# Reading a Binder for the RelE Toxin, One Edit at a Time

The surface covered here is mostly greasy: exposed strands carrying valine, leucine and methionine, flanked by helix ends with a tryptophan and a few charged or polar residues. It belongs to the addiction module toxin RelE from Thermodesulfobacteriota, the toxin half of a bacterial toxin–antitoxin pair. The binder is a 63-residue minibinder built from helices. Every structure and binding outcome below is computed; none has been measured in a laboratory.

Target, RelE: MSQRQLKQSLEYKQKIREYAKNLSKRYRPEIAGVFIKDVGLAQKRISDNNEVGTSVPYIMLGQQVVLRELYFTSGAAKYCIVYDIFDDHLGLVTLWHGTGARAADDLVRLWKR

Starting binder: MKFKSIEDVLEEVERVVERSKNSEEAVREFKKVLKEFKEQGGSSEEIERVIRHFLFLLLQRPN

The predicted pose of the binder on its target:
């Protein structure tokens, strides 16, 4: 059985760059490096155990879709990787900062644009 | 009947994303595909899978 390839959406990549840039500007480049490393470790957790994230319902185009959320800590901040499991790959859909269910609302709000 | 299987729907979704000029157009065209598939009796599970596929493809676009 083939191991699932990990694929990142453009939004996911943009969030990583945005958060790293903000950390570097607010604190210093070393802190952004720690964040990048912590993202990589969280991604490895998902690759090693595809079902590690918690299943969470999202609303998209009037339809409930179930995605997975994996929380991780970097420094004093908590982040959430939103991802999905496909037949032959893992799709990293987005990344957000903070706690709670705002990731679900943000995803729906993006579609309304 | 335009879609004989979920694979046909997924192929059409890929074409919609590829040919659309921007995300707004892609969403409009996808809604038409989704409506047709629902009318042909697509199950809730199949519809969810189609939506998740579209979401991932759309989010790979630069705009």
């Amino acid at each position: 059985m083939s191991q699932r390839q990990l694929k990142q959406s453009l939004e996911y990549k943009q969030k990583i760059r945005e958060y790293a840039k903000n950390l570097s500007k607010r604190y210093r480049p070393e802190i952004a490096g720690v964040f990048i490393k912590d993202v990589g470790l969280a991604q490895k957790r998902i690759s090693d155990n595809n079902e590690v994230g918690t299943s969470v319902p999202y609303i998209m185009l009037g339809q409930q879709v179930v995605l997975r959320e994996l929380y991780f800590t970097s420094g004093a901040a908590k982040y959430c990787i939103v991802y999905d499991i496909f037949d032959d790959h893992l799709g990293l859909v987005t990344l957000w900062h903070g706690t709670g269910a705002r990731a679900a609302d943000d995803l729906v709000r993006l579609w309304k644009r | 009947m335009k879609f004989k299987s979920i694979e046909d729907v997924l192929e059409e979704v890929e074409r919609v994303v590829e040919r659309s000029k921007n995300s707004e157009e892609a969403v409009r065209e996808f809604k038409k595909v989704l409506k047709e598939f629902k009318e042909q009796g697509g199950s809730s599970e199949e519809i969810e899978r189609v939506i998740r596929h579209f979401l991932f493809l759309l989010l790979q676009r630069p705009n």

On the target, strand residues M60, Q63, V65, L67 and V93 form much of the surface, with D84 supplying negative charge. L10 and E11 lie on one helix, L107 and W111 on another, and S9, L61, F86 and H89 in loops. The model does not settle on a placement for the starting binder, so its contacts cannot be read at first. Each variant is compared with the parent, the best design so far.

## 1. K31W

Could you give a verdict on K31W: a help, a hindrance, or neither for binding the target? The edit replaces a charged lysine on binder helix 2 with a large aromatic. The parent is the starting design, so K31's contacts are unknown.

A hindrance, by prediction. The parent stays. W31 has no dependable placement either, so the contacts offer no explanation.

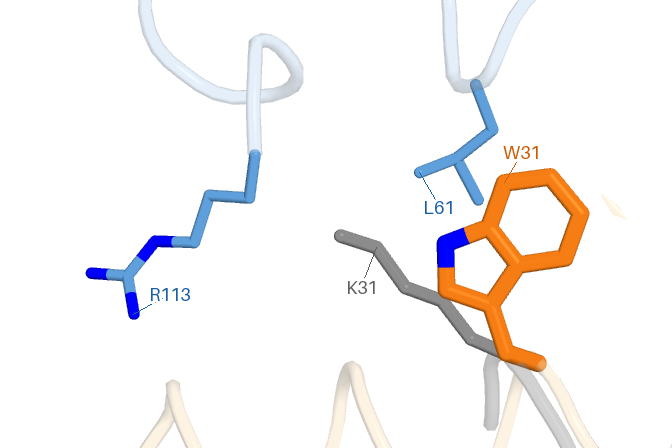
K31W close-up, with the old side chain gray, the new one orange, and target residues L61 and R113 blue. These views use one predicted model apiece and draw its polar contacts as dashes; only those that persist from model to model count as bonds in the text.

## 2. L59D

Does L59D strengthen how the binder holds onto the target? The starting design is still the parent. L59, on helix 3, is greasy, and aspartate is smaller and negatively charged. The old contacts are again unreadable.

No, binding is predicted to get weaker, and the parent is kept. The new pose is also uncertain. A charge replacing a greasy side chain may be costly here, but no contact confirms it.

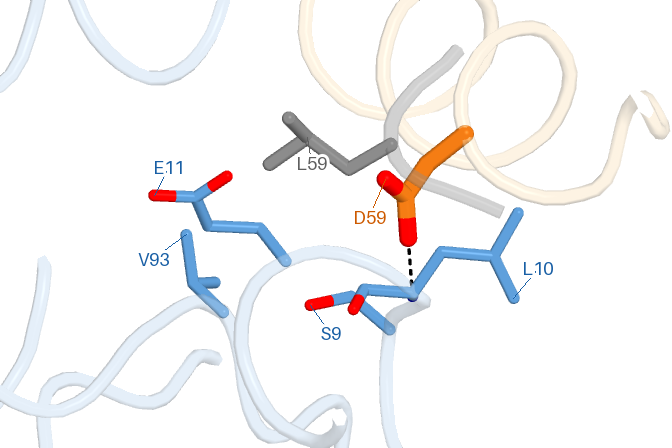
L59D close-up, with target residues S9, L10, E11 and V93.

## 3. E24R

Does the E24R variant bind the target less well than the parent, still the starting design? The edit reverses a charge on helix 2, from negative to positive. What E24 touches, if anything, is unresolved.

No, it is predicted to bind about as well. That is no reason to replace the parent. R24 has no trustworthy placement, so why the reversal matters so little stays open.

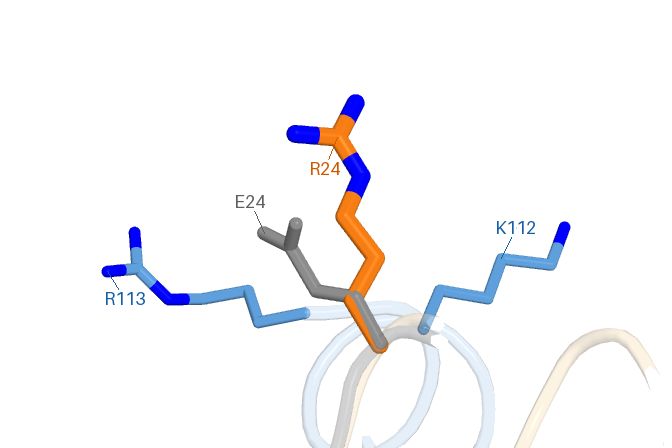
E24R close-up, the old binder laid onto the new pose, with target residues K112 and R113.

## 4. S23K

If you tried S23K in the starting design, what outcome for binding would you anticipate? S23 is a small polar residue on helix 2, with no readable contacts. Lysine is longer and positively charged.

A large improvement is predicted, and the S23K variant becomes the parent. Yet K23 makes no steady contact with the target, so the contacts do not explain the gain.

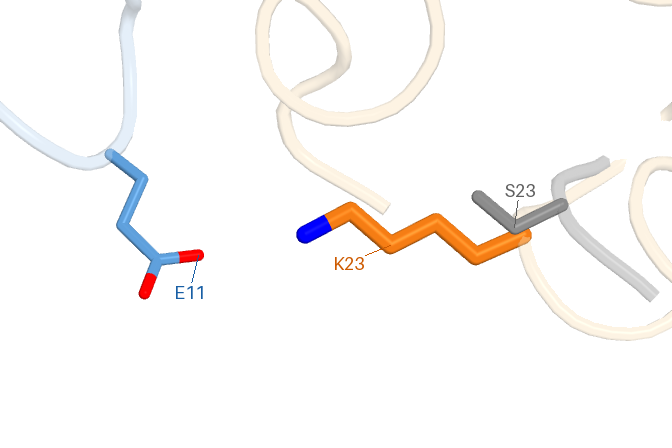
S23K close-up, with target residue E11.

## 5. I47V

Does I47V sacrifice binding strength? In the new parent, which carries K23, contacts can now be read. I47 on helix 3 rests against target Q63, and valine trims it slightly while keeping it greasy.

No, predicted strength is preserved, and the parent is unchanged. V47 still rests against Q63. The two side chains are probably similar enough to do the same job.

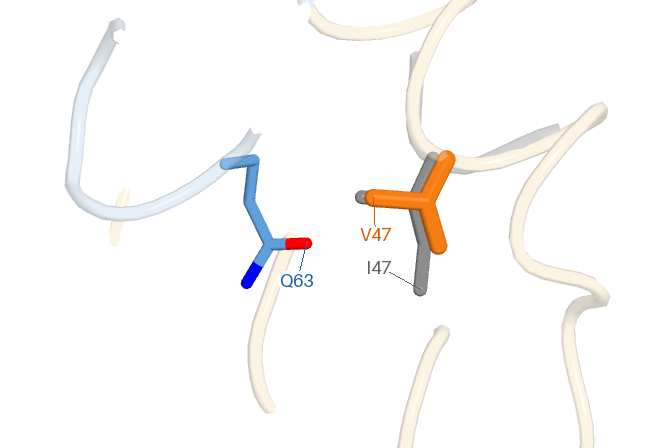
I47V close-up, with target residue Q63.

## 6. R52I

Would swapping the parent for the R52I variant improve our hit against the target? R52 on helix 3 does several things at once: it lies against V65 and D84, forms a salt bridge with D84, and hydrogen-bonds to the backbone of I85. Isoleucine is greasy and uncharged.

No, a setback is predicted, so R52 stays. I52 touches V65, L67, D84 and F86, a wider set of neighbors, but has no charge to pair with D84. That loss probably outweighs the added greasy contact.

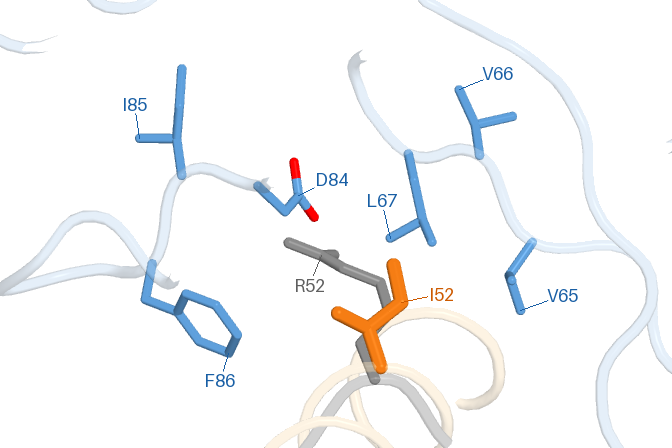
R52I close-up, with target residues V65, V66, L67, D84, I85 and F86.

## 7. F56Y

What is your verdict on F56Y: a help, a hindrance, or neither? F56 on helix 3 nestles among target residues K7, S9, F86 and G91. Tyrosine keeps the ring and adds a hydroxyl.

A hindrance, and a large one, by prediction. The parent keeps F56. The variant loses its well-defined placement, so there are no new contacts to show what the hydroxyl disturbs.

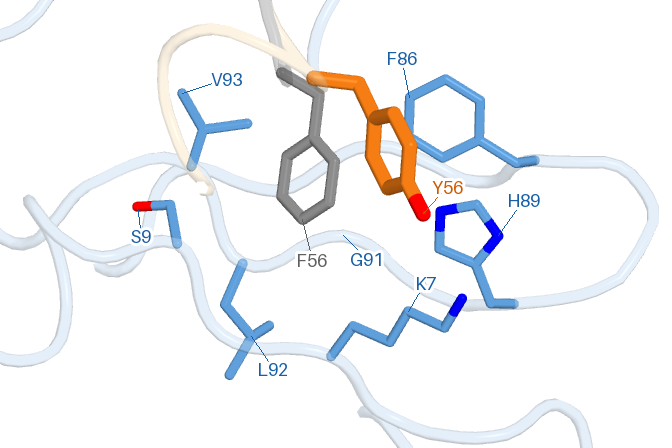
F56Y close-up, the variant laid onto the earlier design's pose, with target residues K7, S9, F86, H89, G91, L92 and V93.

## 8. F56W

Does F56W strengthen how the binder holds onto the target? The same F56, touching K7, S9, F86 and G91, now gives way to a larger aromatic that can also hydrogen-bond.

Yes, it is predicted to strengthen binding, and the variant becomes the parent. W56 keeps all four neighbors, adds Q8 and H89, and hydrogen-bonds to H89. The larger ring and the new bond probably both contribute.

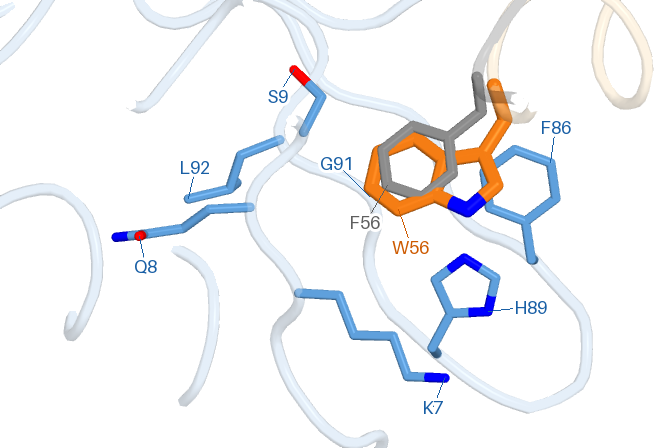
F56W close-up, with target residues K7, Q8, S9, F86, H89, G91 and L92.

## 9. L55S

Does the L55S variant bind the target less well than the parent, which now carries K23 and W56? L55 on helix 3 presses against M60 and W111. Serine is small and polar.

Yes, less well, by prediction, so L55 remains. S55 still meets M60 but loses W111. Elsewhere, V27 lets go of W111, Q60 of S9, and P62 of L10. A short polar side chain likely fills this greasy spot poorly.

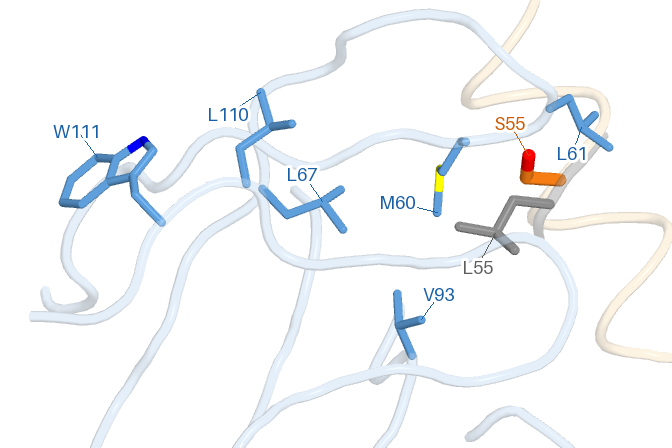
L55S close-up, with target residues M60, L61, L67, V93, L110 and W111.

## 10. E48L

If you tried E48L in the binder, what outcome for binding would you anticipate? E48 on helix 3 lies against V65 and hydrogen-bonds to the backbone of V66. Leucine is greasy and cannot make that bond.

A large decline is predicted, and the parent stands. L48 only grazes Q64 and V65, while I51 loses M60 and V65, and R52 loses its packing against D84. A bulky greasy side chain may simply suit this spot badly.

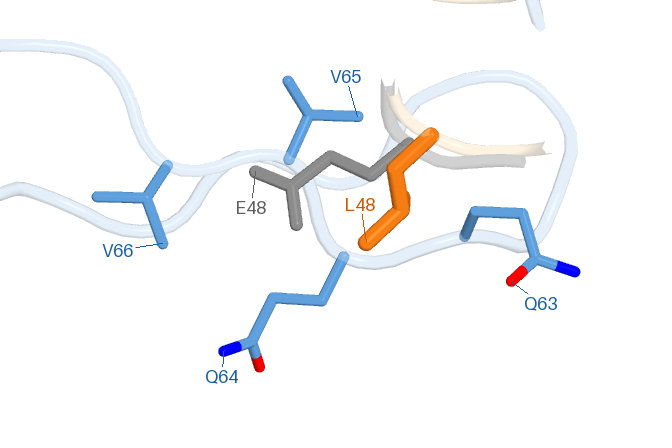
E48L close-up, with target residues Q63, Q64, V65 and V66.

## 11. Q60F

Does Q60F sacrifice binding strength? Q60, near the end of helix 3, rests against S9 of the target. Phenylalanine swaps a polar side chain for a bulky aromatic.

Yes, much of it is predicted to be sacrificed, so Q60 is retained. The variant has no reliable pose and thus no contacts to compare. Loss of polarity beside S9 is one possible cause.

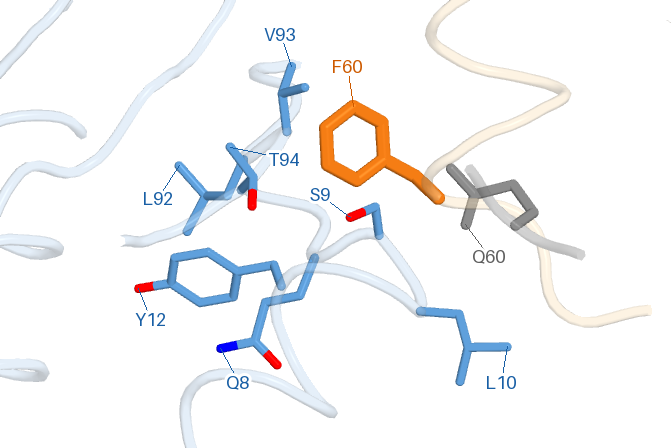
Q60F close-up, the variant laid onto the earlier design's pose, with target residues Q8, S9, L10, Y12, L92, V93 and T94.

## 12. Q60I

Would swapping the parent for the Q60I variant improve our hit against the target? Q60 again starts against S9, but the replacement is greasy without being aromatic.

No, a setback is predicted, and the parent is not replaced. I60 leaves S9 and only brushes L10, while L55 loses W111 and P62 loses L10. This too is consistent with a preference for a polar side chain here.

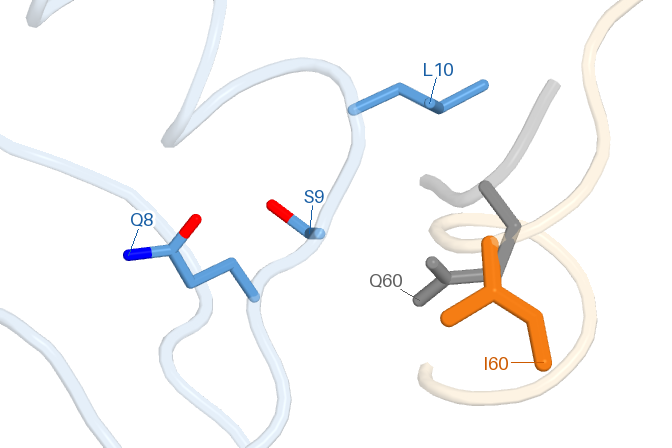
Q60I close-up, with target residues Q8, S9 and L10.

## 13. R52L

What is your verdict on R52L: a help, a hindrance, or neither? R52 still lies against V65 and D84, with its salt bridge to D84 and its hydrogen bond to the backbone of I85. Leucine offers only a greasy side chain.

A hindrance, and a large one, by prediction. R52 is kept. L52 has no clear placement, but losing the charge that pairs with D84 is a likely part of the cost.

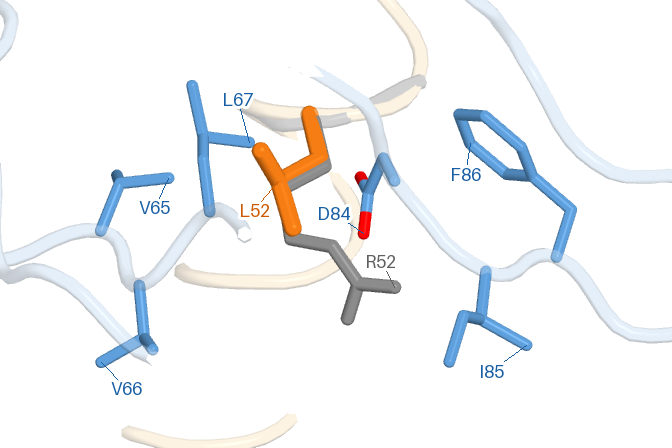
R52L close-up, the variant laid onto the earlier design's pose, with target residues V65, V66, L67, D84, I85 and F86.

## 14. L59V

Does L59V strengthen how the binder holds onto the target? In the parent, L59 touches E11 and V93, and its backbone hydrogen-bonds to the backbone of L10 and E11. Valine is smaller but still greasy.

Yes, binding is predicted to strengthen, and the variant becomes the parent. V59 keeps these contacts and adds S9 and W111. L55 also gains V93, though W56 loses Q8. The smaller side chain probably fits more snugly.

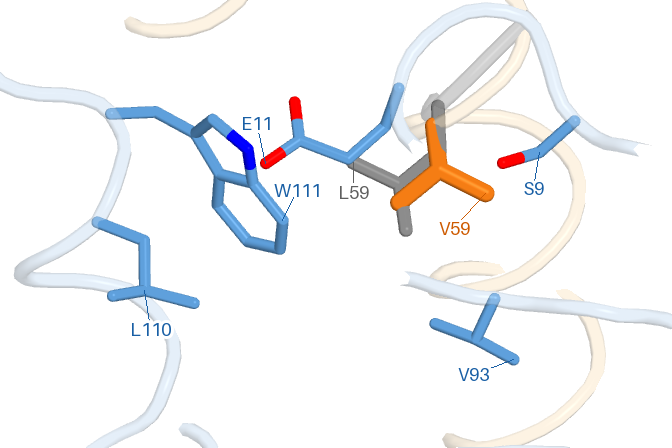
L59V close-up, with target residues S9, E11, V93, L110 and W111.

## 15. F30Y

Does the F30Y variant bind the target less well than the parent, now carrying K23, W56 and V59? F30 on helix 2 lies against L61. Tyrosine adds a polar hydroxyl to the ring.

Yes, much less well, by prediction, so F30 stays. Y30 still touches L61, but K31 loses L61 and L55 loses V93. The added polarity may be unwelcome beside a leucine.

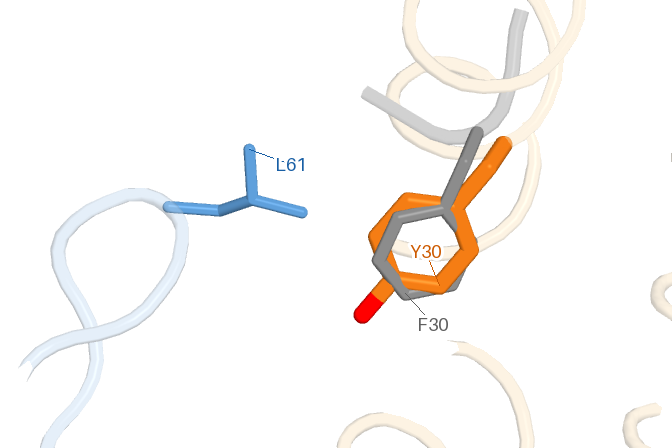
F30Y close-up, with target residue L61.

## 16. E48A

If you tried E48A in the binder, what outcome for binding would you anticipate? E48 lies against V65 and hydrogen-bonds to the backbone of V66. Alanine is tiny and gives up that bond.

An improvement is predicted, and the variant becomes the parent. A48 makes only light contact with Q63, Q64 and V65. The bond to V66 is evidently not essential in the model, and small size probably suits this spot.

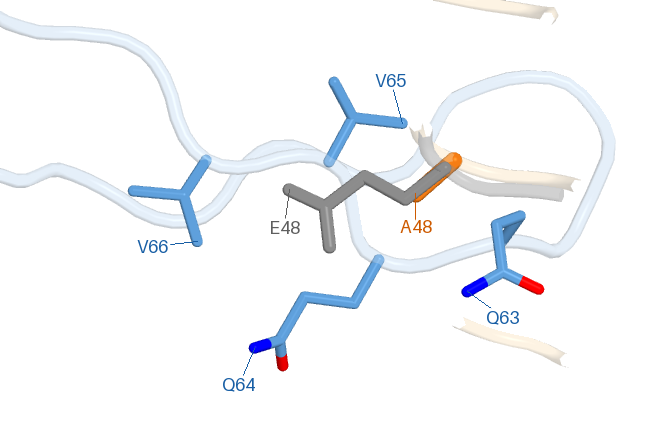
E48A close-up, with target residues Q63, Q64, V65 and V66.

## 17. P62Y

Does P62Y sacrifice binding strength? P62, in the loop after helix 3, rests against L10. Tyrosine is larger, aromatic and more flexible.

Yes, a large loss is predicted, so the parent keeps P62. Y62 merely skims L10, and Q60 loses S9, although the binder's N63 picks up the target's Q14. The bigger side chain seems unable to replace proline's contact.

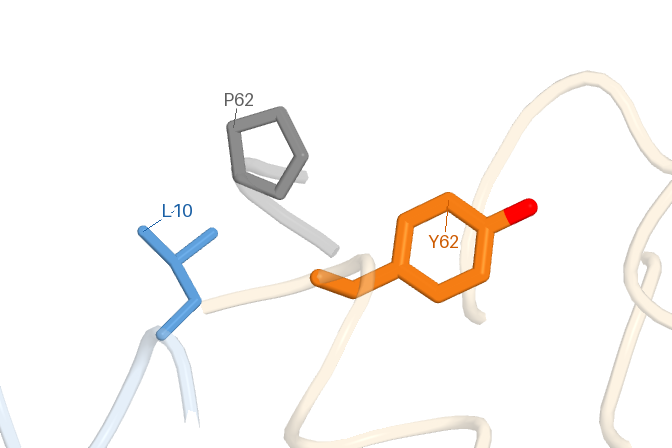
P62Y close-up, with target residue L10.

## What this target wants from a binder

The overall best design combines S23K, F56W, L59V and E48A, and is predicted to bind far better than the start.

Final binder: MKFKSIEDVLEEVERVVERSKNKEEAVREFKKVLKEFKEQGGSSEEIARVIRHFLWLLVQRPN

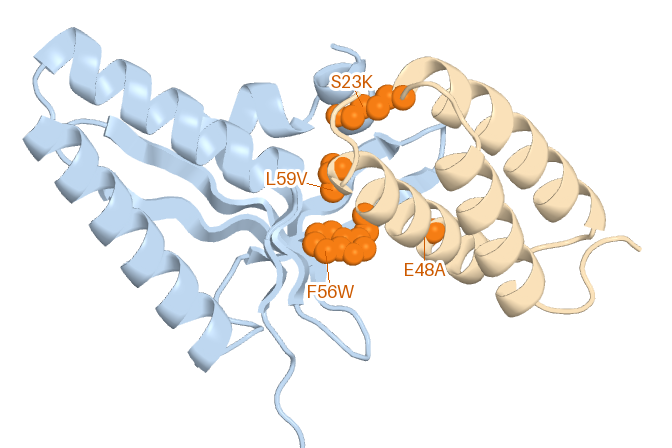
The whole final complex, with the target pale blue, the binder pale orange, and side chains that differ from the start shown as orange spheres.

The predictions favor a third helix that does most of the work. Position 56 wants tryptophan, set among K7, S9, F86, H89, G91 and V93; phenylalanine is weaker and tyrosine much worse. Position 52 wants arginine, to pair with D84, and greasy replacements are best avoided. Position 59 wants a compact greasy side chain, with valine ahead of leucine and aspartate a poor choice. Position 55 wants a greasy residue rather than serine, and position 47 accepts isoleucine or valine against Q63.

Position 48 favors small alanine over glutamate, and leucine is to be avoided. Near the helix end, glutamine at 60 and proline at 62 are the safer choices beside S9 and L10. On helix 2, phenylalanine at 30 suits L61 better than tyrosine, and lysine at 31 is preferred to tryptophan. Lysine at 23 brings a large predicted gain; it rests against W111 in the final model, but showed no steady contact when introduced, so its role remains unclear.